# Editing a minibinder against an Slp family lipoprotein

The target is an Slp family lipoprotein from Xanthomonadales. Its site combines a strand, available for backbone pairing, with loops bearing aromatic, aliphatic and acidic side chains.

Target sequence: MTRLAALLFSTLLLAGCVSAPKALQGDFAPIEPGQAARDGRVGERVRWGGRVVRVEPLADRSCFEVVGIRVGSDGRPLARDDGSTGRFLACRAGFYDPEVFLPGREVTISGAIEGYETRKVGEYDYRYPRLAADVVLLWPERRDVDVIVERYPVWW

Starting minibinder, 64 residues: QEKYSNAYLAVIYEDDDGDIKVVPAYDGEEVLKYLKKKNPMVVAFPTEKNRLEFIEEIEELLKQ

Folding the sequences together gives this model.
């Protein structure tokens, strides 16, 4: 009985440890968007998750506006996070269709901090760190069943 | 210009038989088609090489 209980406990602990997809793996500075806005360094590489506010296709690139959310070990924004890690922008060459990257969808973006940009949030002037994005991952929409999340992390 | 030049997208999704598929996507209509499948995930890469490597790695993992 004791050995079976120990095996079941160990299995449950292992089932809770999932890694990020290989596309999102790498060495990233432990800086959140809010910290970068105050004390950030241009050139630091980061991996930030959050929910899309909008994608703005521009003449030579597209820019994502994101409300940052702390990510779990799999790189996905936490479903019940206590608050925002801060807002950020992420830009990359190419046309990214706003009909694909809809507001409220969860993303994780890796890249280097290239600068800062001030934008209005209501009447507030908000200083956005801006990434030169490398990888943009759009997560599947959440469902009542968690089987899909376990399947995808296992398969990369 | 609806094409995703220099976006280098891949989509991972579940087909009607429950099998996991990975495909490159080249424009908005193509991505939107795959978004109608079950549980799609979209990844944009900075280069075609990165996209190809990702697709090959996923295809290798999917072999039984």

All structures and binding effects here are predicted by computation, not measured. Each trial makes one edit to the binder, starting from the best design so far, and is judged against that design.

## The target loop around Y96 and V100

Binder A7, in a loop, rests against target Y96. What would you expect A7V to do to binding? Strengthen it, the prediction says, and the edit is carried forward. Valine reaches target G94 as well as Y96, so its branched side chain probably fills space that alanine leaves empty.

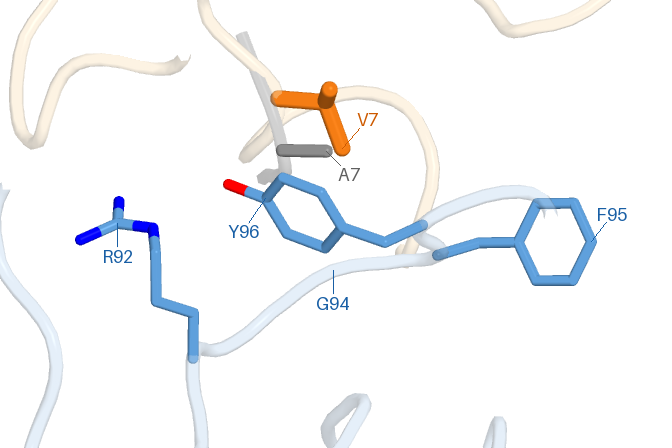
A7V beside target G94, F95 and Y96, with the old side chain gray, the new one orange and target residues blue. Only one of the repeated predictions is pictured each time, with dashes for its possible hydrogen bonds; the text goes by what most predictions agree on, which may be fewer bonds.

Binder L35, in the first helix, touches target V100. Does L35M make the binder less sticky? Yes, far less in the model, so leucine stays. Methionine still meets V100, but binder F54 leaves target A23. The flexible chain may seat the helix less well than branched leucine.

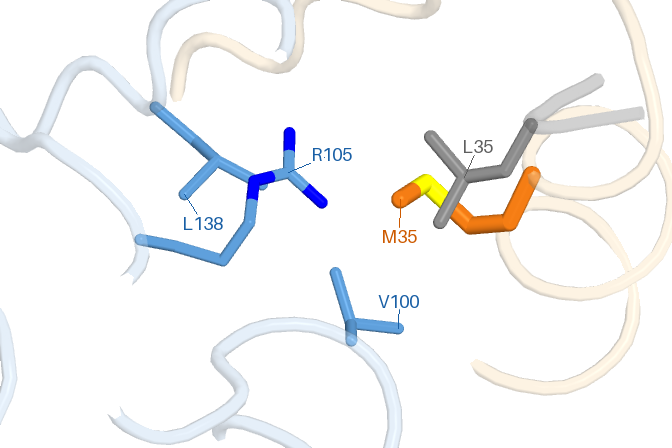
L35M with target V100, R105 and L138.

Binder G28, in the same helix, only grazes target D97 and V100. Does G28Q favour or disfavour binding? It favours predicted binding and joins A7V in the best design so far. Glutamine hydrogen-bonds to D97 and the binder shifts: its Y4 also bonds to D97 and its I12 meets target W156, while its L32 leaves target E99 and V100. Supplying the acidic D97 with hydrogen-bond donors plausibly explains the gain.

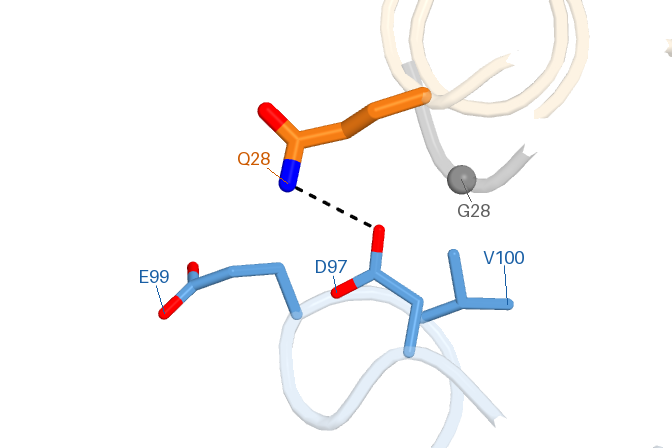
G28Q with target D97, E99 and V100.

## The binder's third strand and its surroundings

Binder M41, on the third strand, lies against target L137, W139, P140 and W156. How would you expect M41A to affect binding? It is predicted to weaken it greatly, and is dropped. Alanine retains only P140, the pose moves, and binder Y4 and Q28 lose their bonds to target D97. This hydrophobic patch seems to need a long side chain.

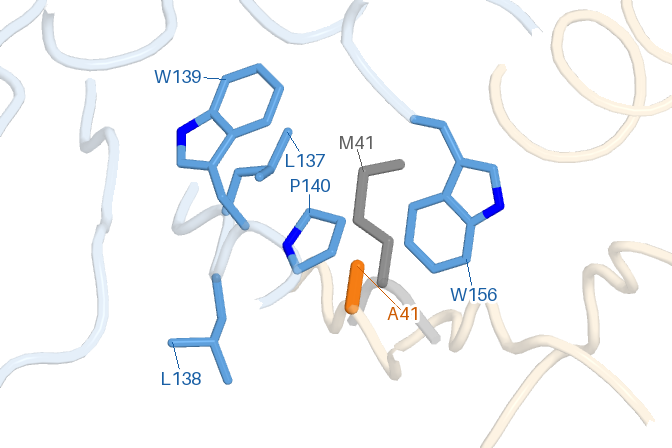
M41A with target L137, W139, P140 and W156.

Binder L61, in the second helix, contacts target W155. Is the L61I variant less sticky? No, about equally sticky in the model, and leucine stays. Isoleucine meets target L12 instead, perhaps trading one hydrophobic contact for a comparable one.

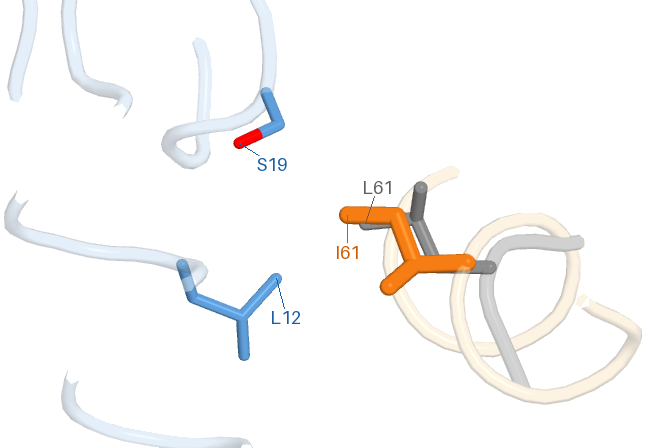
L61I near target L12 and S19, with the old binder laid onto the new pose.

Binder N39, in a loop, brushes target P140. Does N39Y help or hinder binding? It strongly hinders predicted binding and is discarded. Tyrosine lies against target R143, but binder Y4 loses target D97, and binder Q28 bonds to that residue's backbone instead of its side chain. Accommodating the ring may cost more than its contact returns.

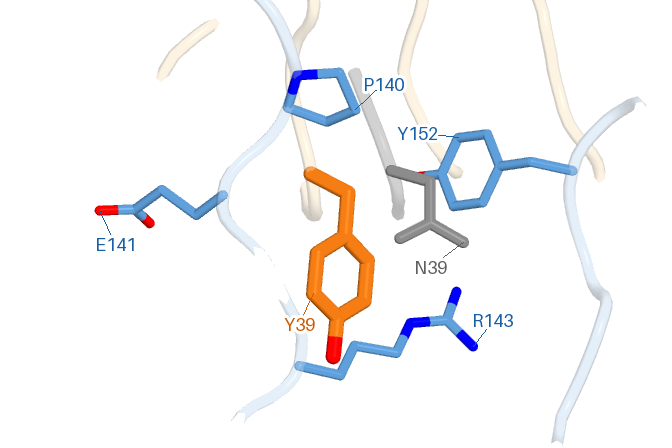
N39Y with target P140, E141, R143 and Y152.

Binder Y4, in a loop, touches target F95 and hydrogen-bonds to D97. What should Y4F do to binding strength, if anything? The computed result is much weaker binding, so tyrosine stays. Phenylalanine keeps F95 but loses D97, and binder L61 leaves target W155. Only a hydroxyl is removed, which suggests that its hydrogen bond matters.

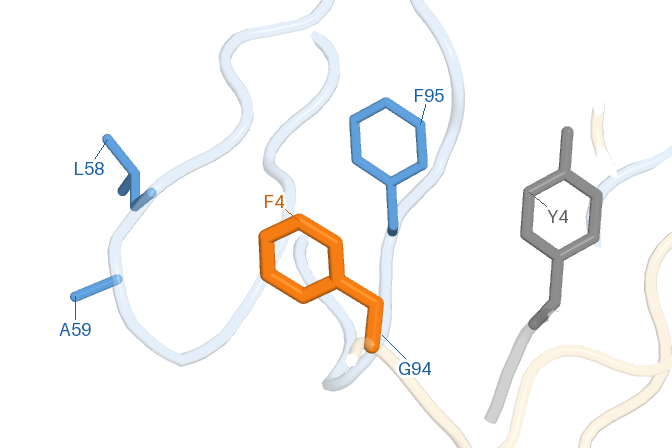
Y4F near target G94 and F95, with the old binder laid onto the new pose.

Binder A44, on the third strand, touches target Y96 and pairs its backbone with target V136. Does A44M cost the binder stickiness? Yes, a great deal by prediction, and alanine stays. Methionine keeps the pairing and adds packing against target F101 and V136, but contacts rearrange elsewhere, with binder V7 leaving target G94. Extra bulk here may disturb the neighbouring fit.

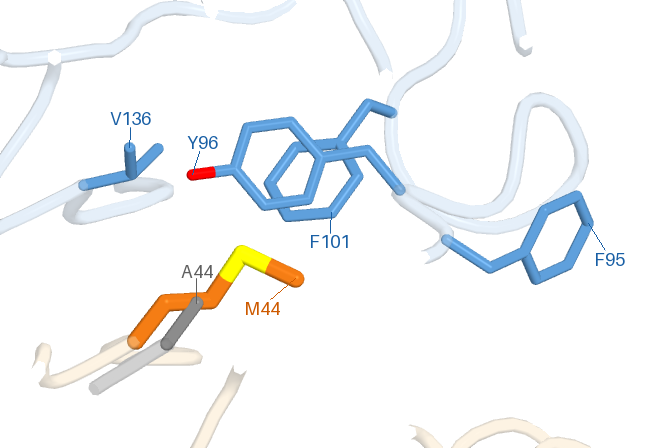
A44M with target Y96, F101 and V136.

## The binder's loops and helix end

Binder V7 now nestles against target G94, F95 and Y96. Does the reversal V7A favour or disfavour binding? It strongly disfavours modelled binding, so valine remains. Alanine holds no lasting target contact, supporting the idea that valine's extra carbons bridge the gap to this loop.

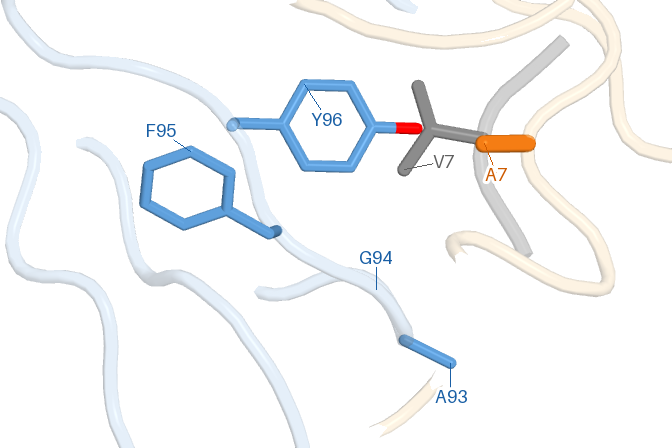
V7A with target G94, F95 and Y96.

Binder L62, near the end of the second helix, leans on target W155. What would you expect from L62K? Predicted binding hardly changes, and the edit is not kept. Lysine finds no stable partner, and binder I12 loses target W156, suggesting that these particular contacts contribute little.

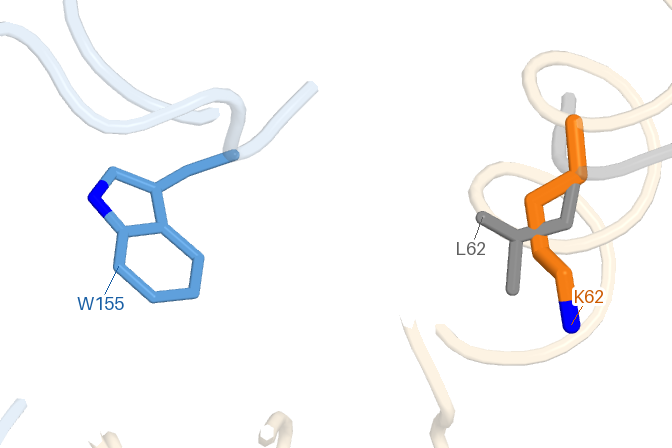
L62K with target W155.

Binder N6, in a loop, skims target A93 and G94. With N6T, does the binder become less sticky? Yes, much less in the prediction, so asparagine stays. The threonine backbone hydrogen-bonds to target R92, but the pose changes and binder L61 leaves target W155. Branching close to the backbone may reshape the loop unfavourably.

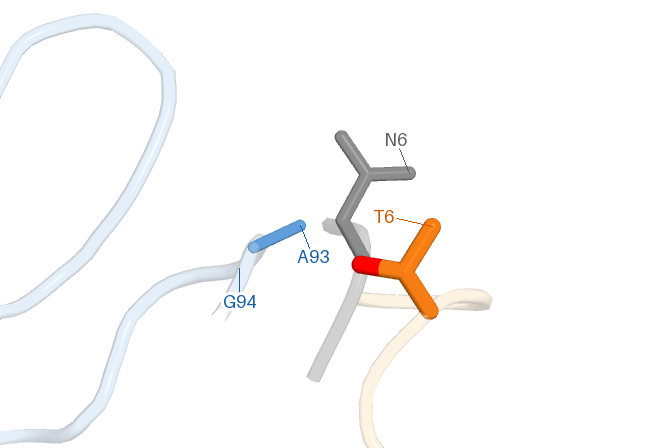
N6T with target A93 and G94.

Binder P40, in the loop before the third strand, lightly touches target W139 and P140. Does P40Y work for or against binding? Against it, the model says, and proline stays. Tyrosine hydrogen-bonds to target R105 and the V100 backbone, and contacts L138. However, the binder shifts, parting its Y4 from target D97 and its V7 from target G94. Proline's rigidity may be worth more than the new bonds.

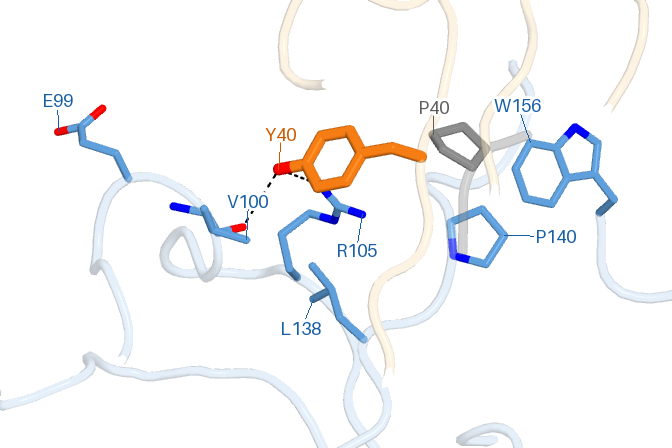
P40Y with target V100, R105, L138 and P140.

## Hydrophobic contacts at L138, V100 and W155 of the target

Binder V42, on the third strand, meets target L138 through both packing and a backbone hydrogen bond. What might V42I do to binding strength? It weakens computed binding and is set aside. Isoleucine makes the same contacts, so they do not explain the loss.

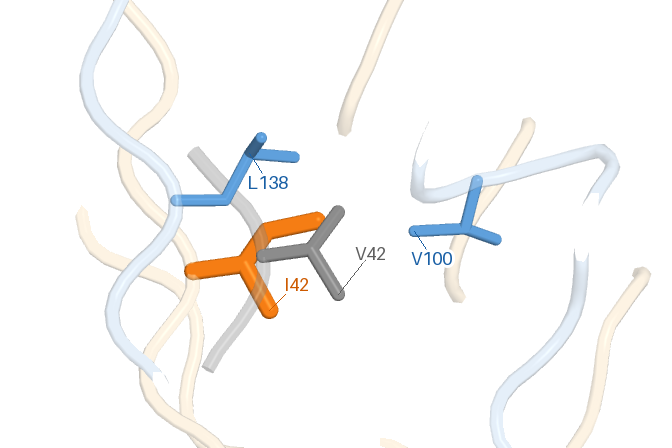
V42I with target V100 and L138.

Binder V31, in the first helix, sits against target V100. Is the binder less sticky with V31I? No, it is predicted to be about as sticky, and valine stays. Isoleucine still touches V100, although binder Q28 loses its packing against target D97. There appears to be room for another carbon, but no net reward.

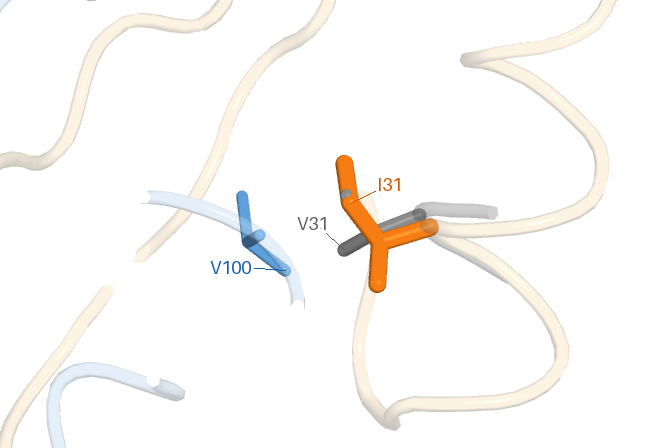
V31I with target V100.

Binder I20, on the second strand, contacts target W155. Does I20Y favour or disfavour binding? It does neither appreciably in the model, and is not adopted. Tyrosine touches target P153 as well as W155, and other binder residues gain contacts nearby. This tail of the target may be too mobile for extra packing to pay.

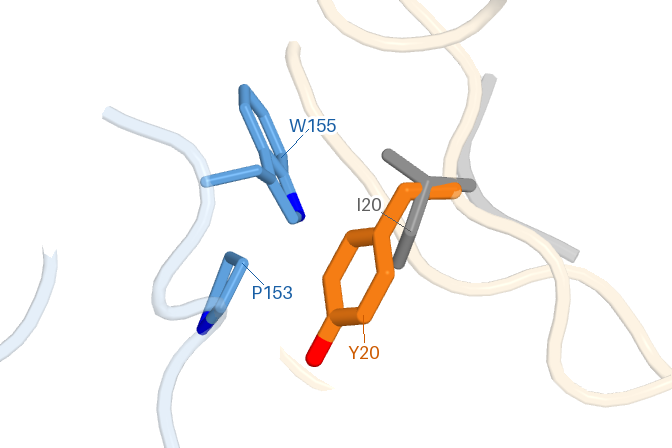
I20Y with target P153 and W155.

## The rim of the interface

Binder K37, in a loop, has no consistent contact with the target. What, if anything, would you expect K37H to do? It sharply weakens predicted binding, so lysine stays. Histidine has no steady partner either, yet the pose shifts and binder Y4 loses target F95 and D97. The effect seems indirect, and local contacts do not reveal its cause.

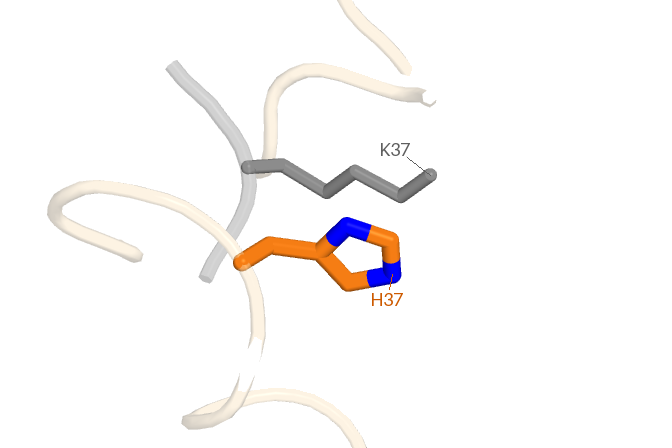
K37H, with no target residue close enough to be drawn.

Binder P46, just after the third strand, rests on target R92 and D134. Does P46R leave the binder less sticky? Yes, far less by computation, and proline stays. The variant cannot be placed reliably on the target, so its contacts are unknown. Repulsion from R92 and loss of loop rigidity are both possible causes.

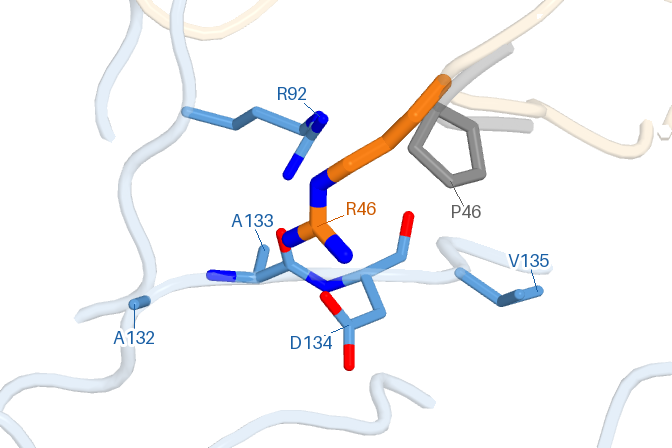
P46R laid onto the earlier design's pose, near target R92 and D134.

Binder E57, in the second helix, scarcely reaches target K22. Does E57G help or hinder binding? Neither, to judge by the prediction, and glutamate stays. Glycine makes no persistent contact, while binder F54 and I58 pick up target W156. The glancing charge pair probably adds little.

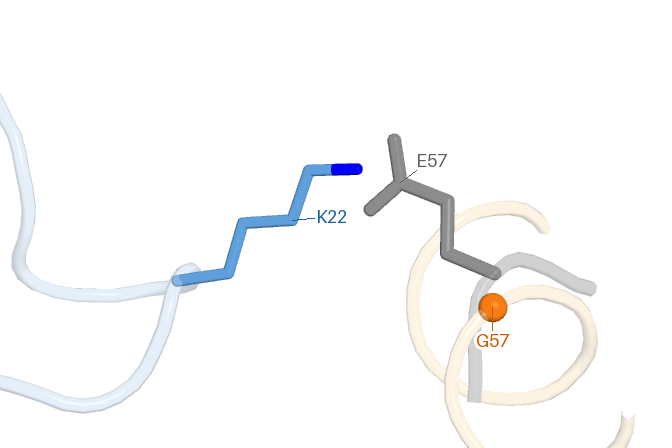
E57G with target K22.

Binder P40 still sits in its loop at the fringe of target W139 and P140. How would you expect P40E to change binding? Modelled binding becomes much weaker, and the edit is dropped. Glutamate makes only faint contacts, including one with target R105, while the pose moves and binder Y4 and Q28 lose their bonds to target D97. As with P40Y, removing proline may loosen a loop that positions the binder.

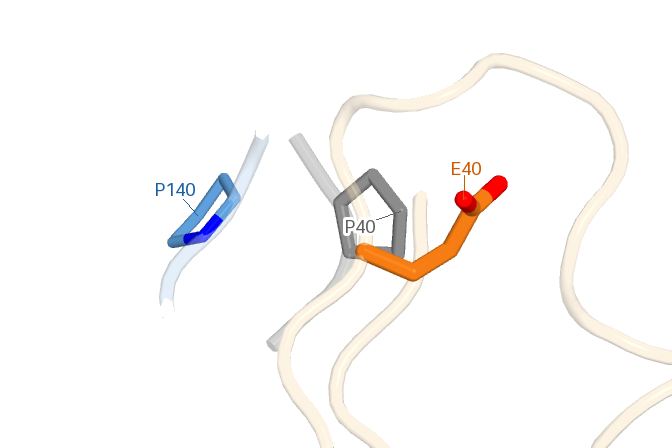
P40E with target P140.

## What this target wants from a binder

The best design overall carries A7V and G28Q. It is predicted to bind far better than the starting design, with a confidently modelled interface.

Final sequence: QEKYSNVYLAVIYEDDDGDIKVVPAYDQEEVLKYLKKKNPMVVAFPTEKNRLEFIEEIEELLKQ

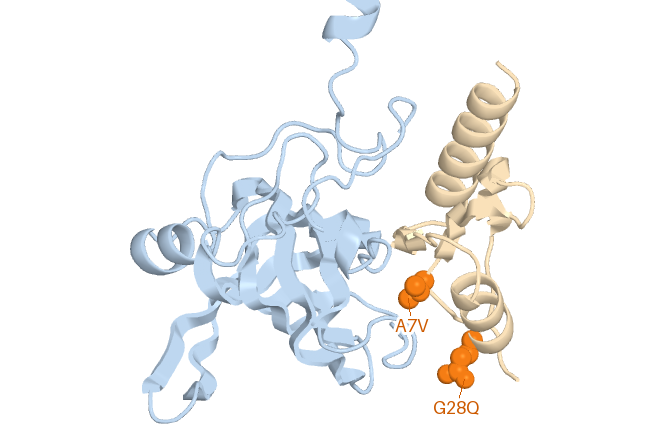
The final complex, with the target pale blue, the binder pale orange and the side chains changed by A7V and G28Q as orange spheres.

The predictions favour a binder strand that pairs with target V136 and L138, with a small side chain at binder position 44, valine at 42, and a long hydrophobic one at 41 to cover target L137, W139 and P140. Along the target loop, they favour binder V7 against G94 to Y96, binder L35 against V100, and hydrogen-bond donors, binder Y4 and Q28, at D97. Every variant that loses the bond from Y4 to D97 has weaker predicted binding.

Binder positions 20, 31, 57, 61 and 62 tolerate the edits tried, without benefit. The predictions argue against adding bulk at binder 42 or 44, replacing its prolines at 40 and 46, and making the loop edits N6T, K37H or N39Y. They favour new contacts that leave the strand pairing and the hold on the target loop intact.